Client: The target is acyl-homoserine-lactone synthase from Alphaproteobacteria, possibly a single domain of it.
Target sequence: MISKENAHLHWDALASMHQLRRKVFRERLGWDVSVVNGLELDQFDLPDAHYLVHYAPDGKVNACTRLLPTTGPYLLADVFSGLVEGTPPRAPDVWESTRFCADQESAPANIAAVLMAGMLEFGLFSGFRAYVSVSDIRMEPIMRRAGWNPKRLGGTIETGTDTAAAEWLEVSLAFLARVRDRAGVPGPVIANLDELPSERVAA
Starting nanobody, numbered sequentially along the chain as the target is: QVQLVESGGGLVQAGGSLRLSCAASGFTRYFNSMAWYRQAPGKEREWVAAIALRDGETKYADSVKGRFTISRDNAKNTVYLQMNSLKPEDTAVYYCYVFRRSDYWGQGTQVTVSA

This is the structural model for those sequences.
Amino acid sequence: MISKENAHLHWDALASMHQLRRKVFRERLGWDVSVVNGLELDQFDLPDAHYLVHYAPDGKVNACTRLLPTTGPYLLADVFSGLVEGTPPRAPDVWESTRFCADQESAPANIAAVLMAGMLEFGLFSGFRAYVSVSDIRMEPIMRRAGWNPKRLGGTIETGTDTAAAEWLEVSLAFLARVRDRAGVPGPVIANLDELPSERVAA
Amino acid sequence: QVQLVESGGGLVQAGGSLRLSCAASGFTRYFNSMAWYRQAPGKEREWVAAIALRDGETKYADSVKGRFTISRDNAKNTVYLQMNSLKPEDTAVYYCYVFRRSDYWGQGTQVTVSA
């Protein structure tokens, strides 16, 4: 996990993650995203953003997701509010996952489940009840196969060749147990929770 | 630090009941869930039940649904597992579990169900 509090310890990992995002979203998927000096960034790479990253054996980032508080600007509420029946969530215990991606060449076969286990670990550590995500609907069977249970918050929209929906992803020990079992991981996947400030419970 | 202590295990005949307790200390107000696992001899540890301490939502493994009930007493920082209609295959060491920065396990309490 990387946040503003420990970014000075993980500068190379942040740069590698933004290069991975360029490779996946600009080059592979053809999204209309901003790239500056080989790095993909957008308006939601805010000071309070947290980054879950996975390292290849060479130390480069080969998978990631961005986690945003829903108490500030976030993608679903600010860009895709039409995907929600009613009002998009705004609560200190609900965060948004965006930029969920992996390098197809170097990431292990179970990488989606490993990242989801990490999201569940961070959510339990932080006292979250759920994540929200704007995802292509093709992610729904992937999340279910990994052991999570996405629930749509409304309808869908067509975005070029993709169909987007807003997903609700419950945080629980039951889902952590299921996702770990299906990923084949026996224990914690986040190595550095001790680098973050005291649990949100204590802060 | 988080400390978990299980109690209430014992020997019981098939069809009988037991109530397990897990007393937790070192909680903060954002400690949001607790679970029970069990491990039978020669088998992997398996998840049994979970409760979200914030809202009391419960989840169960299919093998125990309708027979086991997880509950909480927030005043005592204690979680219970009520085990009814016990079967010999429920024989195991039962562990209390939480996730904070890492996995935290209790010492376990033995449950033995005789035929």
The structures and the binding effects discussed here are all predicted, not measured, and could be wrong.

Client: With the starting design as the template, the first variant is K59M. K59 sits in CDR2, where it forms a salt bridge with the target's E170, on a strand, and lies against A174 and F175 on the neighbouring helix. What does the swap do?

Consultant: The variant is expected to be a much weaker binder, so the template stays as it is. The prediction no longer settles on a reliable placement, which leaves no new contacts to read. A likely reason is charge: methionine can offer a greasy surface to A174 and F175, but it cannot pair with the acidic E170.

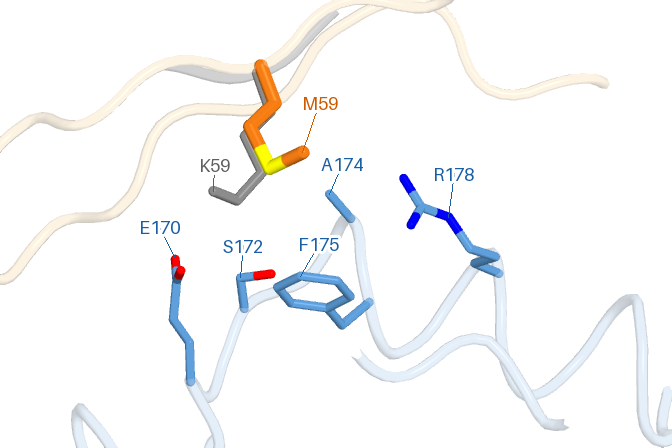
K59M in close-up, laid onto the earlier design's pose, with the old side chain gray, the new one orange and target residues including E170, A174 and F175 blue. The close-ups each come from a single predicted structure, whose polar contacts are dashed; the discussion ignores those that don't recur across predictions.

Client: Next is A50L, also in CDR2. A50 makes only light contact with the target's L173 and A174. How does leucine fare there?

Consultant: Computed binding goes down sharply, and A50 stays in the template. Again the model gives no trustworthy position for the variant, so its contacts are unknown. Leucine is as nonpolar as its surroundings, so size is the likelier problem: there may be no room for a bulkier side chain at this spot.

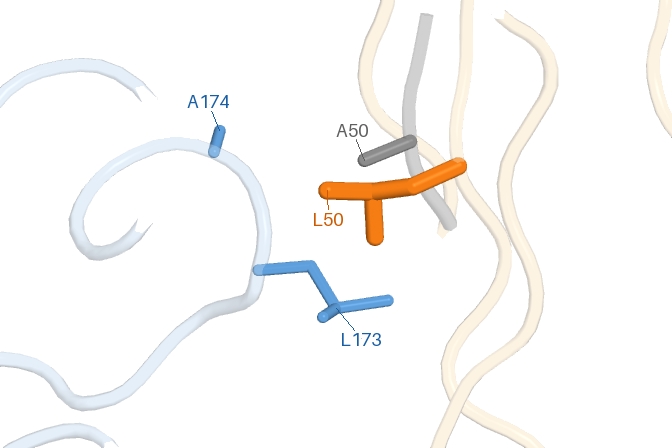
Close-up of A50L beside target residues L173 and A174.

Client: Now R29N in CDR1. In the template, R29 has no lasting contact with the target. Does the swap matter?

Consultant: Hardly at all. The variant scores level with the template in the predictions, and R29 is kept. N29 has no lasting target contact either, so a neutral result is unsurprising: the swap removes a positive charge that isn't engaged in this model.

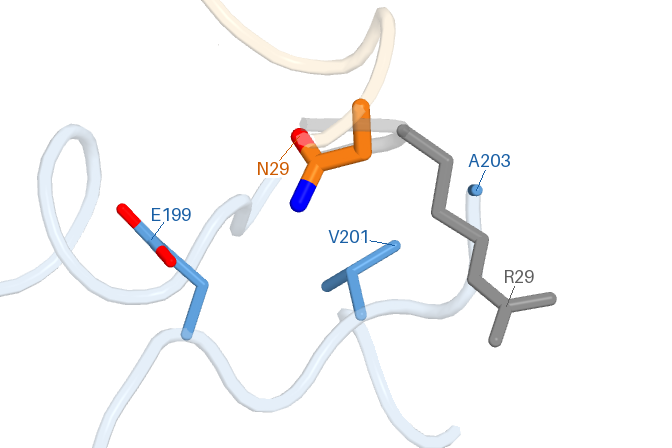
Close-up of R29N, with target residues E199, V201 and A203 drawn.

Client: V98Q is in CDR3. V98 has no steady contact with the target. What happens when a polar glutamine replaces it?

Consultant: The variant scores far below the template in the predictions, so V98 remains. No dependable binding position emerges for it. The target contacts don't explain the loss, since V98 has none to lose. Perhaps the nonpolar valine helps CDR3 hold its shape, but that is only an inference.

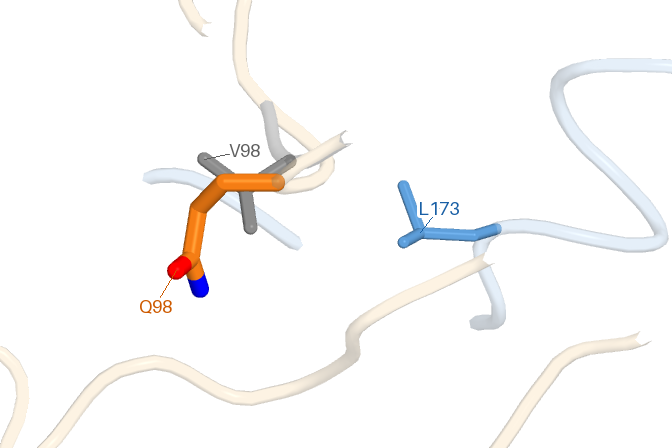
Close-up of V98Q, laid onto the earlier design's pose, with target residue L173 drawn.

Client: One residue along in CDR3 is F99, which reaches several target residues: E121, L124, L176 and L193 on helices, and P188 in a loop. The variant is F99Q.

Consultant: It is expected to be a much weaker binder, and the template keeps F99. The model is too unsure of the variant's placement to show what Q99 would touch. Most of F99's neighbours are nonpolar, so trading a large aromatic ring for a polar side chain probably gives up much of the favourable burial.

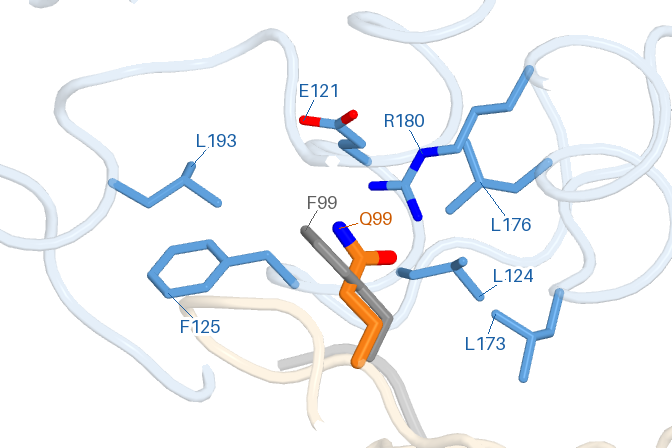
Close-up of F99Q among target residues including E121, L124, L176 and L193.

Client: S33E is in CDR1. S33 rests against the target's L173, at the start of a helix. What does glutamate do in its place?

Consultant: Computed binding goes up, and S33E is carried forward into the template. E33 still lies against L173, extends to S172 in the adjoining loop, and hydrogen-bonds to the backbone of L173. The longer, polar side chain probably helps by reaching contacts that serine does not make.

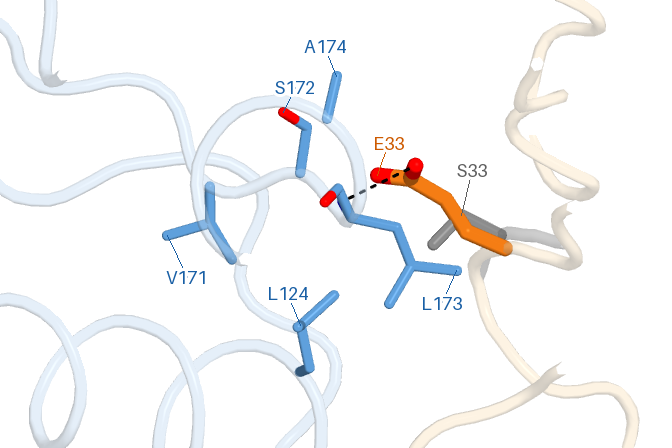
Close-up of S33E, with target residues including S172 and L173 drawn.

Client: With E33 in place, the next variant is R101S in CDR3. R101 lies along F125, L193 and D194 on the target's helices. It also hydrogen-bonds to the backbones of L193 and L196, and to S198 in a loop.

Consultant: That swap scores far below the template in the predictions, so R101 stays. The variant has no reliable modelled position. Serine is much smaller than arginine and probably cannot cover the same stretch of target surface.

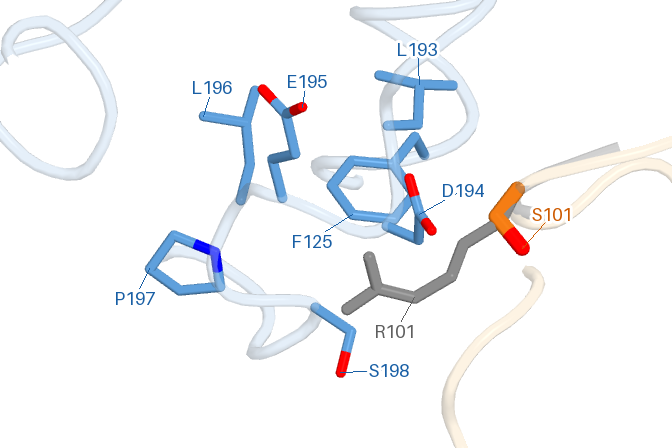
Close-up of R101S, with target residues including F125, L193, D194, L196 and S198 drawn.

Client: Y30R is in CDR1. Y30 has no steady target contact. Is there anything to gain from arginine?

Consultant: The variant is expected to be a stronger binder, and R30 joins E33 in the template. The contacts don't say why, because R30 has no steady partner on the target either. The swap adds a positive charge and removes an aromatic ring, but the model doesn't show which of these matters, if either does.

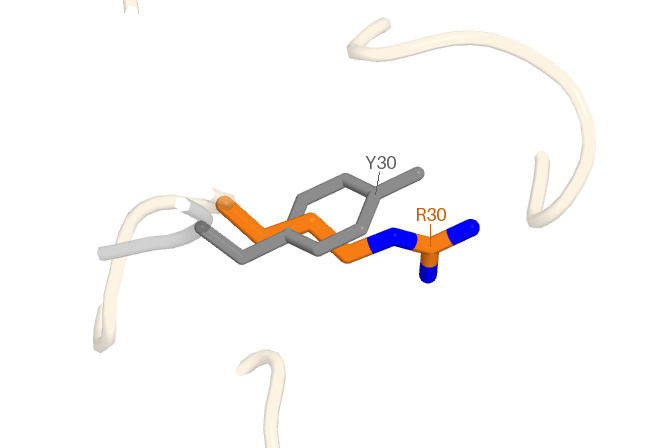
Close-up of Y30R, with no target residue near enough to be drawn.

Client: Back to position 29, this time with R29K. In the current template, R29 does have a partner: it lies against E199, in a target loop, and forms a salt bridge with it.

Consultant: Computed binding is essentially unchanged, so R29 stays. K29 keeps the positive charge but only grazes E199. Elsewhere, the binder's R54 gains a hydrogen bond to the backbone of G127. That gain may offset the weaker contact with E199, though the prediction doesn't separate the two effects.

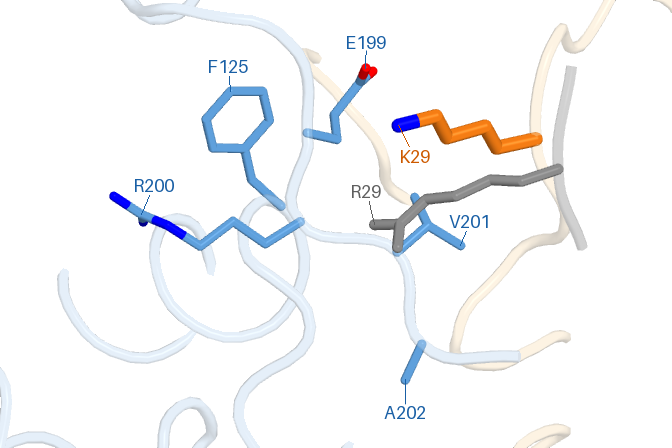
Close-up of R29K, with target residues including E199 and V201 drawn.

Client: S102R is in CDR3. S102 makes slight contact with the target's P188, in a loop. What does a large, charged side chain do there?

Consultant: The variant is expected to be a weaker binder, a plain loss but not a collapse, and the template keeps S102. R102 touches P188 as lightly as serine does, while F99 picks up a contact with the same proline. Those contacts don't account for the drop. The added bulk or charge may carry a cost that they don't show.

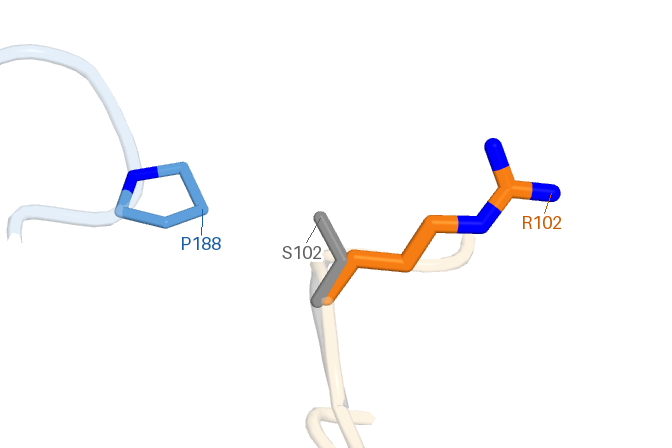
Close-up of S102R beside target residue P188.

Client: R101 again, now as R101T. In the current template, R101 lies against F125, L193 and D194 and hydrogen-bonds to the backbones of L193 and L196.

Consultant: This one scores about level with the template in the predictions, and R101 is retained. T101 still rests on F125 and L193, though it loses D194 and both hydrogen bonds. Elsewhere, R29 gains a hydrogen bond to the backbone of S198. Threonine has a methyl group that serine lacks, which may help it keep the nonpolar contacts. The comparison with R101S is imperfect, because that variant was made before Y30R entered the template.

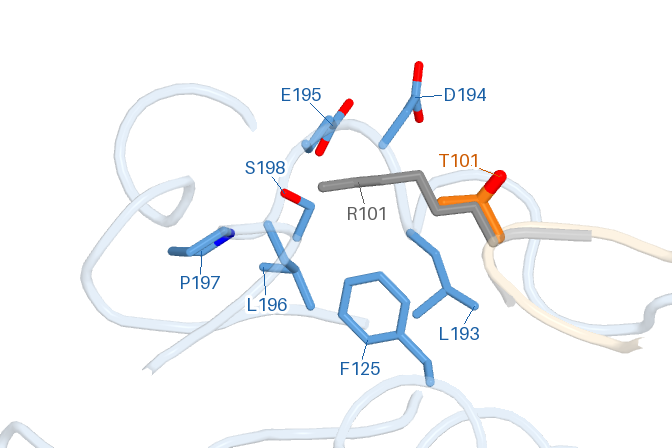
Close-up of R101T, with target residues including F125, L193, D194 and L196 drawn.

Client: N32D is in CDR1. N32 hydrogen-bonds to the backbone of the target's L124, on a helix. Does aspartate do the same job?

Consultant: Not in the model, yet computed binding holds steady, and N32 stays in the template. D32 only brushes L124 and G127, with no hydrogen bond listed, and the binder's R54 loses its contact with R129. The hydrogen bond from N32 therefore probably contributes little on its own.

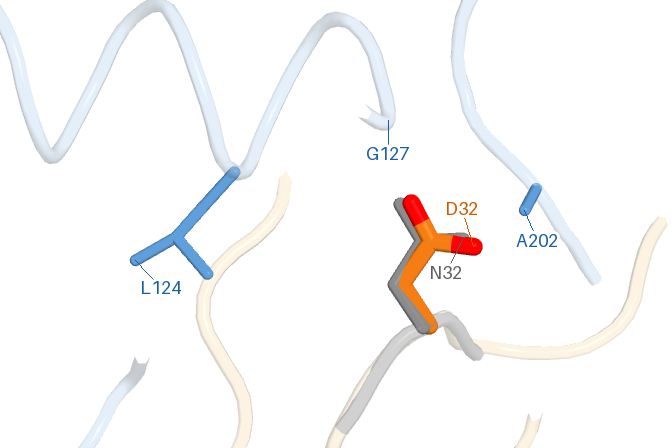
Close-up of N32D, with target residues including L124 and G127 drawn.

Client: D103E is in CDR3. D103 forms a salt bridge with R180, on a target helix, and lies against P188. Glutamate has the same charge and a slightly longer side chain.

Consultant: Even so, the variant is expected to be a much weaker binder, and D103 is kept. The model finds no convincing placement for it. Because the charge is unchanged, the extra length is the likelier culprit, which suggests a tight fit around R180 and P188.

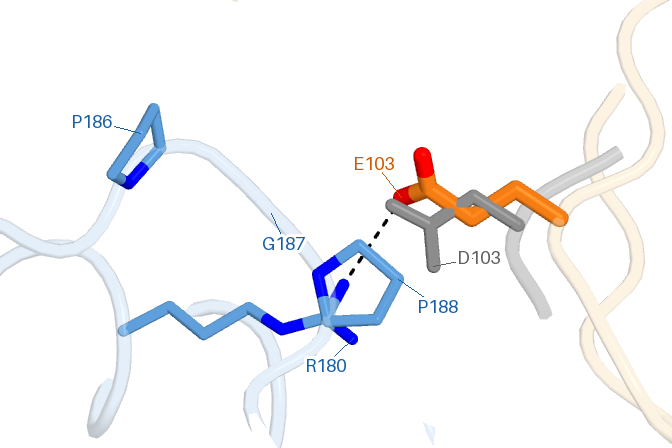
Close-up of D103E, with target residues including R180 and P188 drawn.

Client: F99 comes up once more, as F99H. In the current template, F99 lies against E121, L124 and L193. Histidine is also aromatic, but smaller and more polar.

Consultant: Computed binding drops steeply, and F99 stays. As with F99Q, the variant has no dependable position to inspect. An aromatic ring alone doesn't seem to be enough: both failed replacements are more polar than phenylalanine, which fits a need for a large, nonpolar side chain.

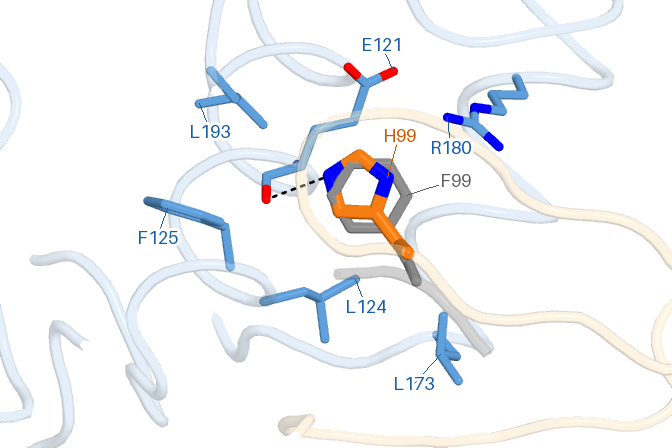
Close-up of F99H, with target residues including E121, L124 and L193 drawn.

Client: And A52N, in CDR2? A52 has no steady contact with the target.

Consultant: The variant scores above the template in the predictions, so N52 is carried forward. N52 has no steady target contact either. Around it, R29 gains a hydrogen bond to the backbone of S198, while R54 loses its contact with R129 and F99 loses L124. With one gain and two losses, the contacts don't clearly explain the improvement.

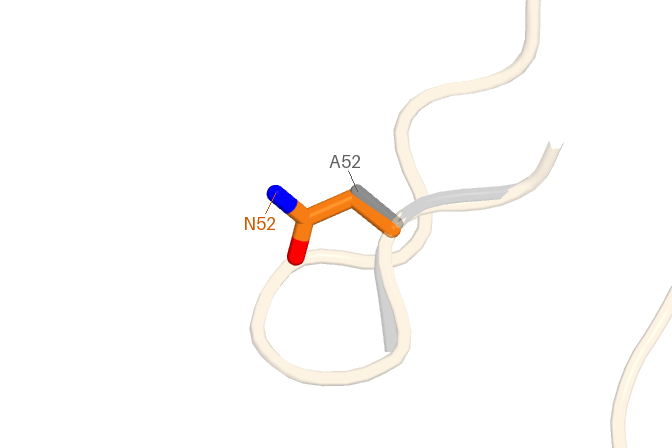
Close-up of A52N, with no target residue near enough to be drawn.

Client: Which design is the overall best?

Consultant: It is the last template, the starting design plus S33E, Y30R and A52N. It is expected to be a much stronger binder than the start.
Final design: QVQLVESGGGLVQAGGSLRLSCAASGFTRRFNEMAWYRQAPGKEREWVAAINLRDGETKYADSVKGRFTISRDNAKNTVYLQMNSLKPEDTAVYYCYVFRRSDYWGQGTQVTVSA

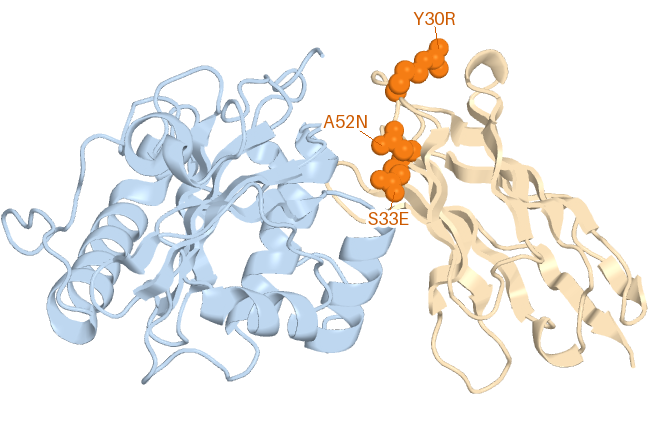
The whole final complex, with the target pale blue, the binder pale orange and the side chains that differ from the start shown as orange spheres.

Client: So what does this target want from a binder?

Consultant: The predictions favor a nonpolar centre ringed by well-matched charges. At the centre, F99 meets E121 and L193, and should stay large, aromatic and nonpolar, since both glutamine and histidine fail there. Around it, K59 pairs with E170 and D103 with R180. Losing the positive charge at 59 is costly, and so is lengthening the acid at 103.

Position 33 favors a side chain that can both rest on L173 and hydrogen-bond to its backbone, as glutamate does. Position 101 favors arginine or threonine over serine, with the caveat about differing templates. Positions 29 and 32 look tolerant of the swaps tried. R30 and N52 are favored too, but for reasons the contacts don't reveal.

The predictions advise against leucine at 50, glutamine at 98 and arginine at 102. Direct contact is therefore a poor guide to which positions are safe to change: V98 has no steady contact, yet replacing it with glutamine is among the worst swaps.

Some of the interface remains untested. A35 and Y97 lie against L173, W47 covers A174 and A177, and R54 hydrogen-bonds to the backbone of G127, so keeping them is the cautious choice. E57 sits near E170, which has the same negative charge, so a neutral or positive side chain there is a reasonable idea, but no variant here tests it.